Nanobody mutations against a MarR family regulator

The target is a MarR family EPS-associated transcriptional regulator from Betaproteobacteria, possibly one domain of it.

Target sequence: MAYCVQSLNAGAALDSISAEETHLRVLRLIEVNPEMSQRELAEALGVSLGKTNYCLKALLDRGLIKVQNFRNSKNKAAYAYYLTPEGMRRKAGLTAGFLKRKIAEYQLLKREIELLKAEAGRMTDTET

Starting nanobody, numbered sequentially along the chain: EVQLVESGGGLVQAGGSLRLSCVASGISIDGLSFAWYRQPPGNERDWVATIVFDETNYADSVKGRFTVSRDNAKNTLYLQMNSLEPEDTATYYCWDKEYKIWGQGTLVTVSS

Computed backbone of the complex, before any changes:
Amino acid sequence: MAYCVQSLNAGAALDSISAEETHLRVLRLIEVNPEMSQRELAEALGVSLGKTNYCLKALLDRGLIKVQNFRNSKNKAAYAYYLTPEGMRRKAGLTAGFLKRKIAEYQLLKREIELLKAEAGRMTDTET
Amino acid sequence: EVQLVESGGGLVQAGGSLRLSCVASGISIDGLSFAWYRQPPGNERDWVATIVFDETNYADSVKGRFTVSRDNAKNTLYLQMNSLEPEDTATYYCWDKEYKIWGQGTLVTVSS
């Protein structure tokens, strides 16, 4: 009768799901903060600079983002990462897939909480 | 530690060419953002060029004359300067955006 979140969701296999989550998070950060450095992105993601660099390169190579350069009125250079139309579509698809997975995890967790509540109820006075 | 060391500066006649080098240590230059700046005598440090991945951008004053590139095997950034003018006289600095590290600078003097 006892279920454990670990037995259902822990699978613990690092796989394409983790990589897709990272791509989604990068796309979201770039969309909101297009001028972040790669190190700032890495800090925001909680991952290494090398992993961030690899992810950005993959997104660039796949045409999901691009680098655009611009200048402000004080002749200072800046550059930014921008999502292409394909990148926006990919972000939407990843969002939908991630949401679906999170809903499933929530349902499993909810069921486990109901089972734990039932067990705790058996440890209290029963109704007369 | 991350370090950047520039070299290749010197005295050159107007119309001449120079290639500056920036050797990085403690960081791979592959794909990261680097820039070249210059500080003319008695003036503020001015942006010259930026490179990130394969994308480059240049100040208007140097477009068509200067080219930035990287050699990942040597972990080195280059600034090729052609058609030099006396106004290009400055100390040139390599700059890393990720760690905000400057090199020591290399002096370029263009005589008329």

All structures and outcomes described here are computed predictions, and none has been measured in an experiment.

The first candidate gives the binder histidine in place of Asp30, tyrosine in place of Leu32, methionine in place of Asn57 and aspartate in place of Glu98. It ranks about level with the start, which remains the parent sequence. Tyr32 adds contact with the target's Asn53, Met57 spreads onto target Val67, Gln68 and Tyr79, and Asp98 keeps the hydrogen bonds to the target backbone at Gln38 and Arg39. The extra packing brings no net benefit.

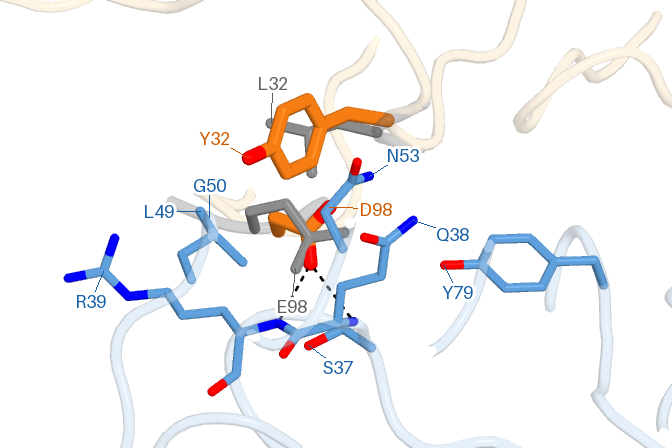
Aspartate in place of Glu98 and tyrosine in place of Leu32 are shown near target Gln38, Arg39 and Leu49, with old side chains gray, new ones orange and target residues blue. Here and below, any dashes link polar atoms that lie close in one sampled model; the text goes by what most predictions agree on, which may be fewer bonds.

Asparagine in place of Gly31, proline in place of Ser33, aspartate in place of Glu55 and lysine in place of Asn57 give a predicted loss. The original residues meet target Gln38, Tyr79, Val67 and Asn69, respectively. The candidate cannot be placed reliably, so its contacts offer no explanation.

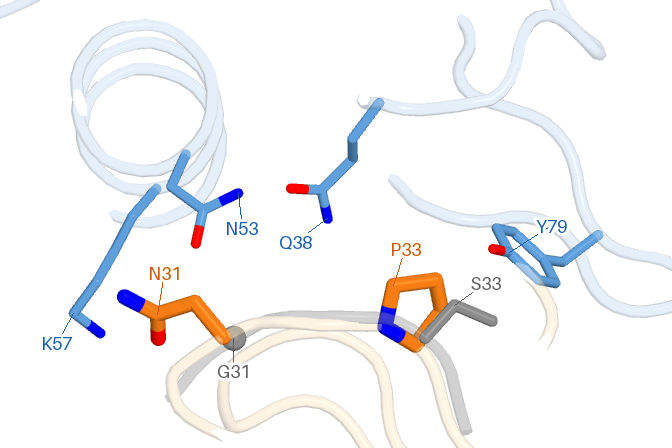
Asparagine in place of Gly31 and proline in place of Ser33 appear with target Gln38, Asn53 and Tyr79.

With leucine in place of Gly31, valine in place of Leu32, threonine in place of Glu98 and glutamine in place of Tyr99, the binder ranks far lower. Its position is uncertain, but all the replaced residues touch target Gln38 or Arg39 in the parent sequence, suggesting a sensitive patch.

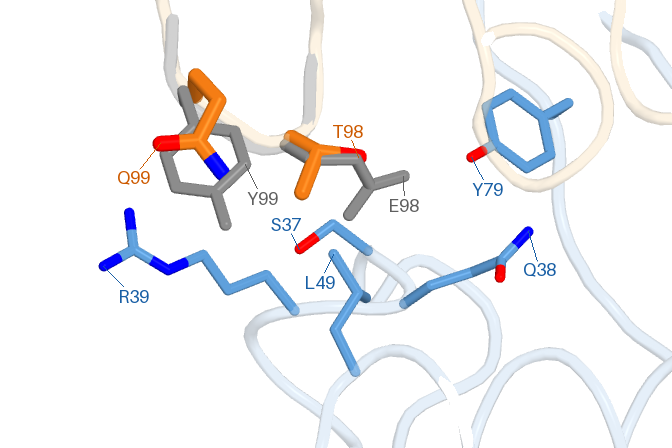
Threonine in place of Glu98 and glutamine in place of Tyr99 are overlaid on the earlier pose beside target Gln38 and Arg39.

Proline in place of Leu32 and isoleucine in place of Tyr99 are predicted to weaken binding greatly. Leu32 rests against target Gln38 and Leu49, and Tyr99 against target Arg39. No dependable structure emerges, though proline may distort the binder's CDR1 loop.

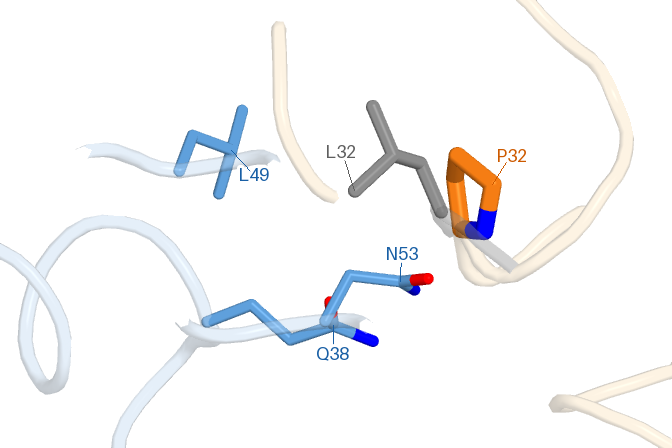
Proline in place of Leu32 is drawn with target Gln38, Leu49 and Asn53.

Aspartate in place of Gly31 and glutamine in place of Thr50 bring a large predicted loss. Gly31 bonds through its backbone to target Gln38, while Thr50 grazes target Ala77 and Tyr79. Larger side chains may not fit, but the new arrangement is too uncertain to tell.

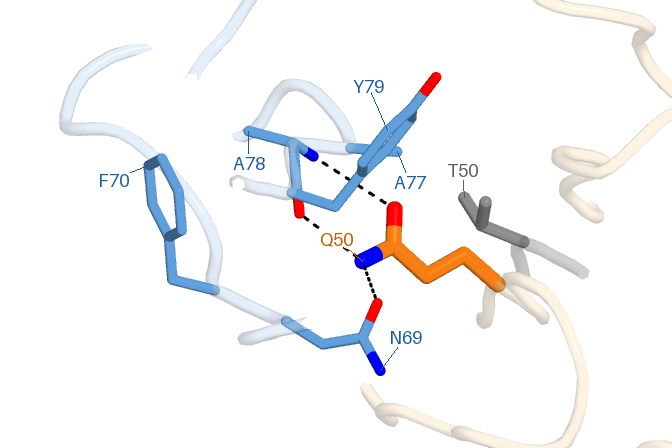
Glutamine in place of Thr50 appears near target Ala77 and Tyr79.

Arginine in place of Glu98 and tryptophan in place of Tyr99 are predicted to destabilize the complex severely. No clear binding mode remains. Glu98 accepts hydrogen bonds from the backbone of target Gln38 and Arg39, at the start of a helix, a role that arginine's positive side chain is unlikely to fill.

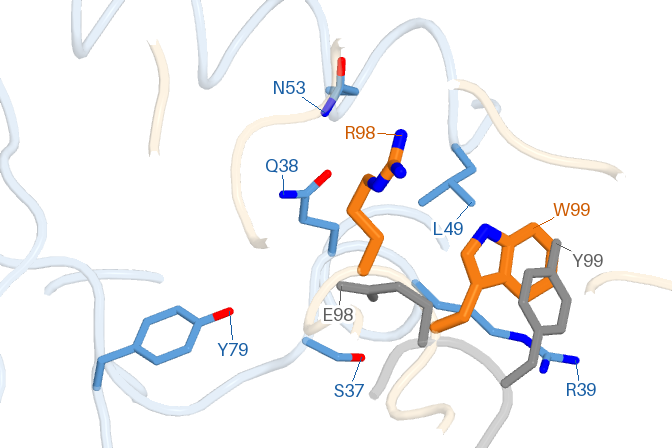
Arginine in place of Glu98 and tryptophan in place of Tyr99 are shown with target Gln38, Arg39 and Leu49.

A candidate with asparagine in place of Asp30, aspartate in place of Asn57, glutamine in place of Tyr58 and proline in place of Tyr99 ranks lower. The mutations alter residues touching target Asn53, Asn69 and Arg39, but without a trustworthy structure the cause stays open.

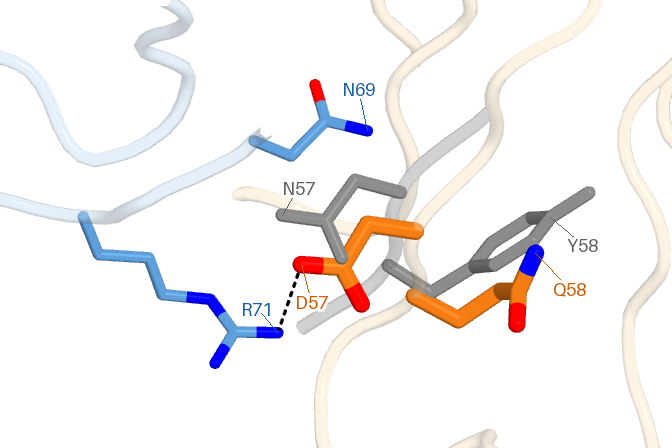
Aspartate in place of Asn57 and glutamine in place of Tyr58 appear with target Asn69 and Arg71.

Given isoleucine in place of Asp30, leucine in place of Phe53, glutamine in place of Tyr58 and aspartate in place of Tyr99, the nanobody is predicted to bind worse. Asp99 gains a salt bridge to target Arg39. Leu53 still meets target Leu56, Lys57 and Leu60 but lacks the ring's reach to target Gln38 and Asn53, which may outweigh the new charge pair.

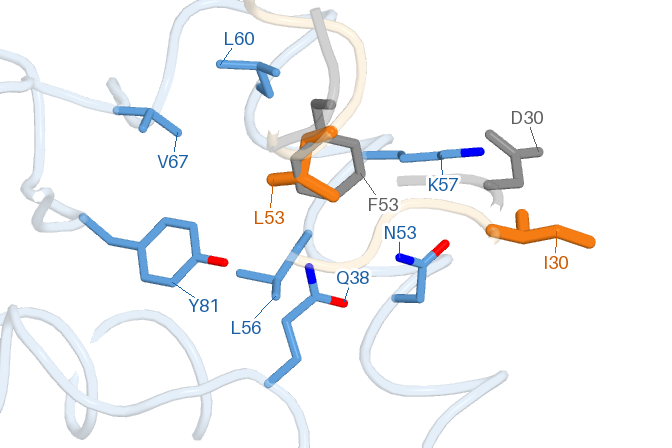
Leucine in place of Phe53 and isoleucine in place of Asp30 are drawn with target Asn53, Leu56, Lys57 and Leu60.

Serine in place of Asp30, tyrosine in place of Leu32, asparagine in place of Ser33 and arginine in place of Lys97 yield a predicted gain, and this becomes the parent sequence. Where Lys97 only lies against target Ser37 and Tyr79, Arg97 hydrogen-bonds to the target backbone at Glu35 and Tyr79. Asn33 trades packing against target Tyr79 for a bond to the backbone of target Ala77. These added bonds plausibly help, although no mutation is tested alone.

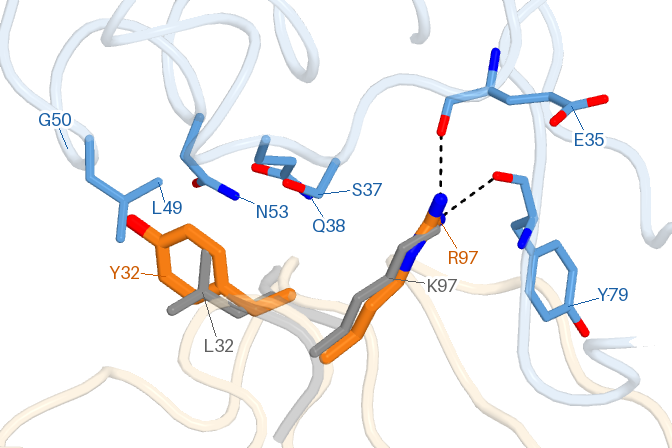
Arginine in place of Lys97 and tyrosine in place of Leu32 appear with target Glu35, Gln38, Leu49 and Tyr79.

Serine in place of Asn57 and glutamine in place of Lys100 are predicted to strengthen binding, and both are carried forward. In the parent sequence, Asn57 hydrogen-bonds to target Asn69 and Arg71; the shorter serine bonds to target Asn69 and Tyr79. The binder's Lys63 also no longer sits close to target Arg71, perhaps easing repulsion. Position 100 has no stable contact before or after.

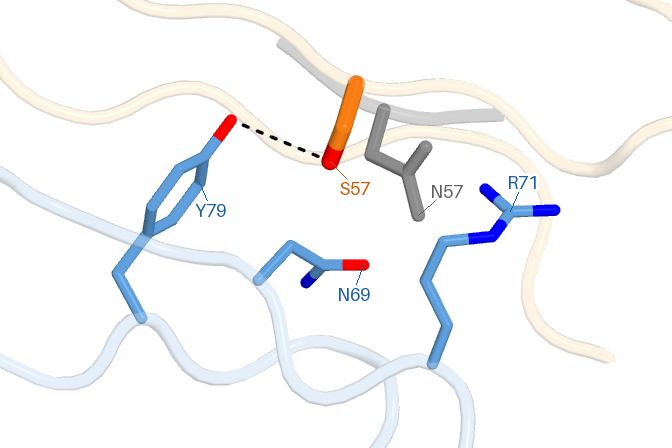
Serine in place of Asn57 is shown among target Asn69, Arg71 and Tyr79.

With glutamate in place of Tyr32, threonine in place of Ser57, tryptophan in place of Tyr58 and phenylalanine in place of Tyr99, the candidate ranks far lower. Glu32 only brushes target Gln38, Leu49 and Asn53, which the tyrosine covers, and Thr57 loses the hydrogen bonds to target Asn69 and Tyr79. Either could matter, whereas Phe99 preserves the old packing.

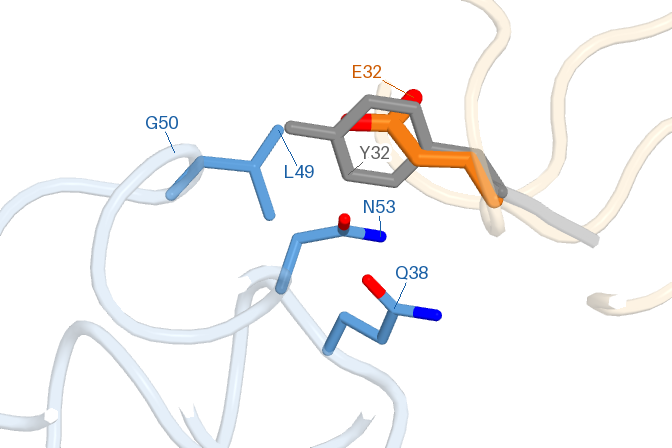
Glutamate in place of Tyr32 appears beside target Gln38, Leu49 and Asn53.

Tyrosine in place of Thr50, isoleucine in place of Thr56, lysine in place of Arg97 and phenylalanine in place of Glu98 produce a large predicted loss. The binder shifts, possibly to accommodate the new rings. Fresh contacts form, but position 50 no longer bonds to target Ala77, position 56 leaves target Tyr79, and binder Gly31 loses its bonds to target Gln38 and Asn53.

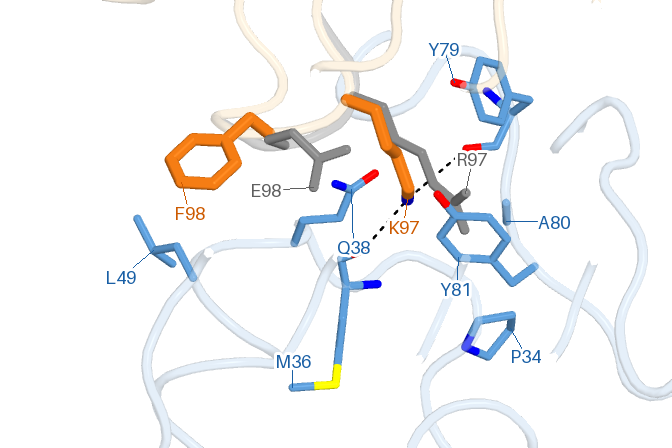
Lysine in place of Arg97 and phenylalanine in place of Glu98 are shown near target Met36, Gln38 and Tyr79, with the old binder overlaid on the new pose.

Phenylalanine in place of Tyr58 and aspartate in place of Glu98 leave the ranking essentially unchanged, so the parent sequence stays. Phe58 scarcely reaches target Arg71, and Asp98 retains the bonds to the backbone of target Gln38 and Arg39. Either acid seems able to cap that helix.

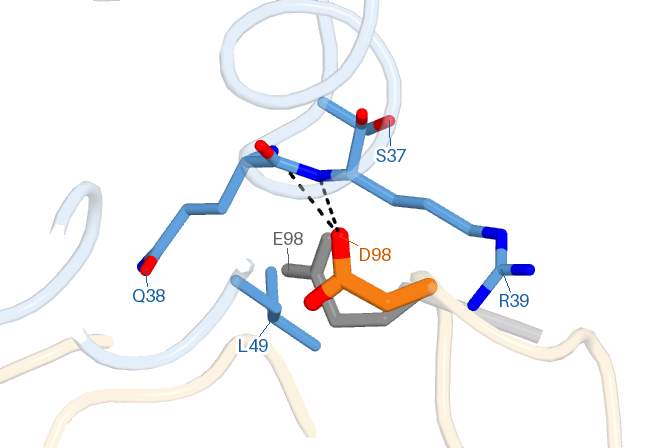
Aspartate in place of Glu98 is drawn with target Ser37, Gln38 and Arg39.

Serine in place of Gly31, glycine in place of Thr50, methionine in place of Tyr58 and alanine in place of Arg97 are predicted to weaken binding. The binder moves, and position 31 loses its bond to target Gln38. Trimming positions 50 and 97 removes bonds to the target backbone at Ala77, Glu35 and Tyr79, which probably help hold the orientation.

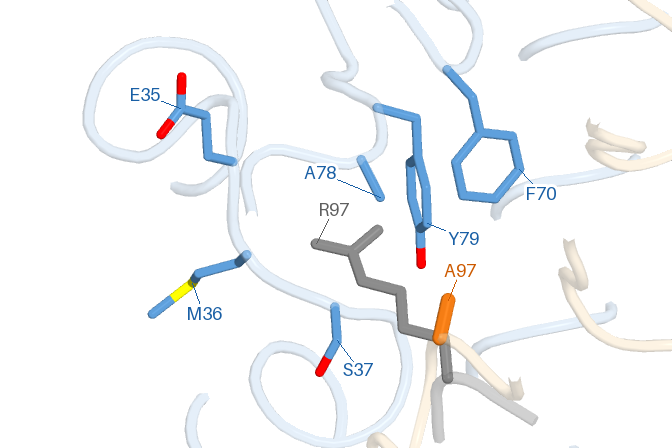
Alanine in place of Arg97 appears with target Glu35, Ser37, Ala78 and Tyr79.

Carrying leucine in place of Tyr32, methionine in place of Phe34, aspartate in place of Glu98 and lysine in place of Gln100, the binder ranks lower. Leu32 keeps target Leu49 but gives up target Gln38 and Asn53, and binder Thr50 and Arg97 lose packing against target Ala77 and Ala78. Asp98 still caps the helix, and positions 34 and 100 make little or no contact, so thinner packing is a possible cause.

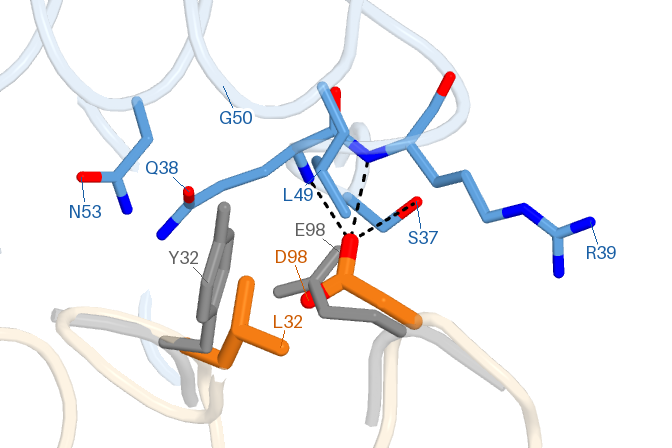
Aspartate in place of Glu98 and leucine in place of Tyr32 are shown with target Gln38, Arg39, Leu49 and Asn53.

Leucine in place of Tyr32, methionine in place of Phe34, leucine in place of Val52 and glutamate in place of Tyr99 are predicted to stabilize the complex, and all are kept. Leu52 extends valine's contact with target Val67 and Tyr79 to target Tyr81, while Glu99 exchanges aromatic packing for a salt bridge to target Arg39. Leu32 only skims the target, and Met34 has no steady contact. Both also occur in the previous candidate, so positions 52 and 99 are the likelier sources of the gain.

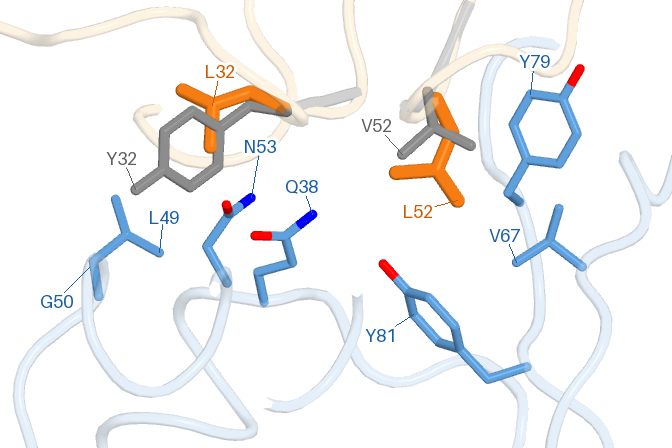
Leucine in place of Val52 and leucine in place of Tyr32 appear with target Leu49, Val67, Tyr79 and Tyr81.

This candidate is the best overall, ranking far higher than the start, with a confidently predicted interface. It carries Ser30, Asn33, Met34, Leu52, Ser57, Arg97, Glu99 and Gln100, with position 32 back at leucine.

Final sequence: EVQLVESGGGLVQAGGSLRLSCVASGISISGLNMAWYRQPPGNERDWVATILFDETSYADSVKGRFTVSRDNAKNTLYLQMNSLEPEDTATYYCWDREEQIWGQGTLVTVSS

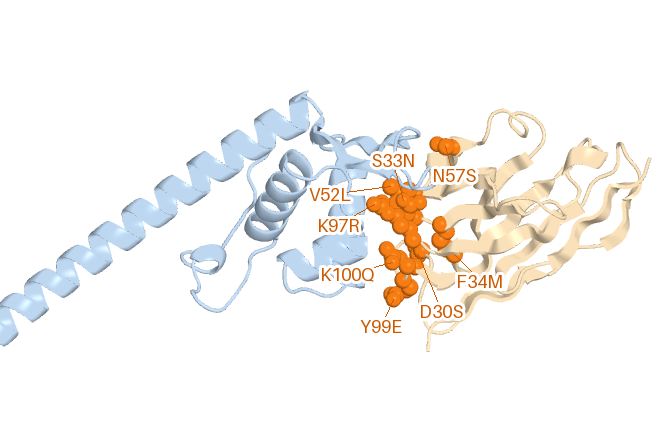
The final complex shows the target in pale blue and the binder in pale orange, with side chains that differ from the start as orange spheres.

The predictions favor a binder that satisfies the target's exposed backbone. That means an acid at position 98 for target Gln38 and Arg39, arginine at 97 for target Glu35 and Tyr79, and compact polar residues, Asn33 and Thr50, for target Ala77. They also favor hydrophobic side chains in CDR2, with Leu52 against target Val67, Tyr79 and Tyr81 and Phe53 against target Leu56 and Leu60, alongside a small Ser57 that bonds to target Tyr79. Binder Asp54, Asp60 and Glu99 pair with target Lys57, Arg71 and Arg39, though an acid at 99 does not guarantee a gain.

The predictions disfavor replacing Gly31 or Thr50, removing the acid at 98, and putting proline in the contacting loops. Every candidate with such a mutation ranks lower, but each carries other mutations too, so these cautions are inferences from combinations.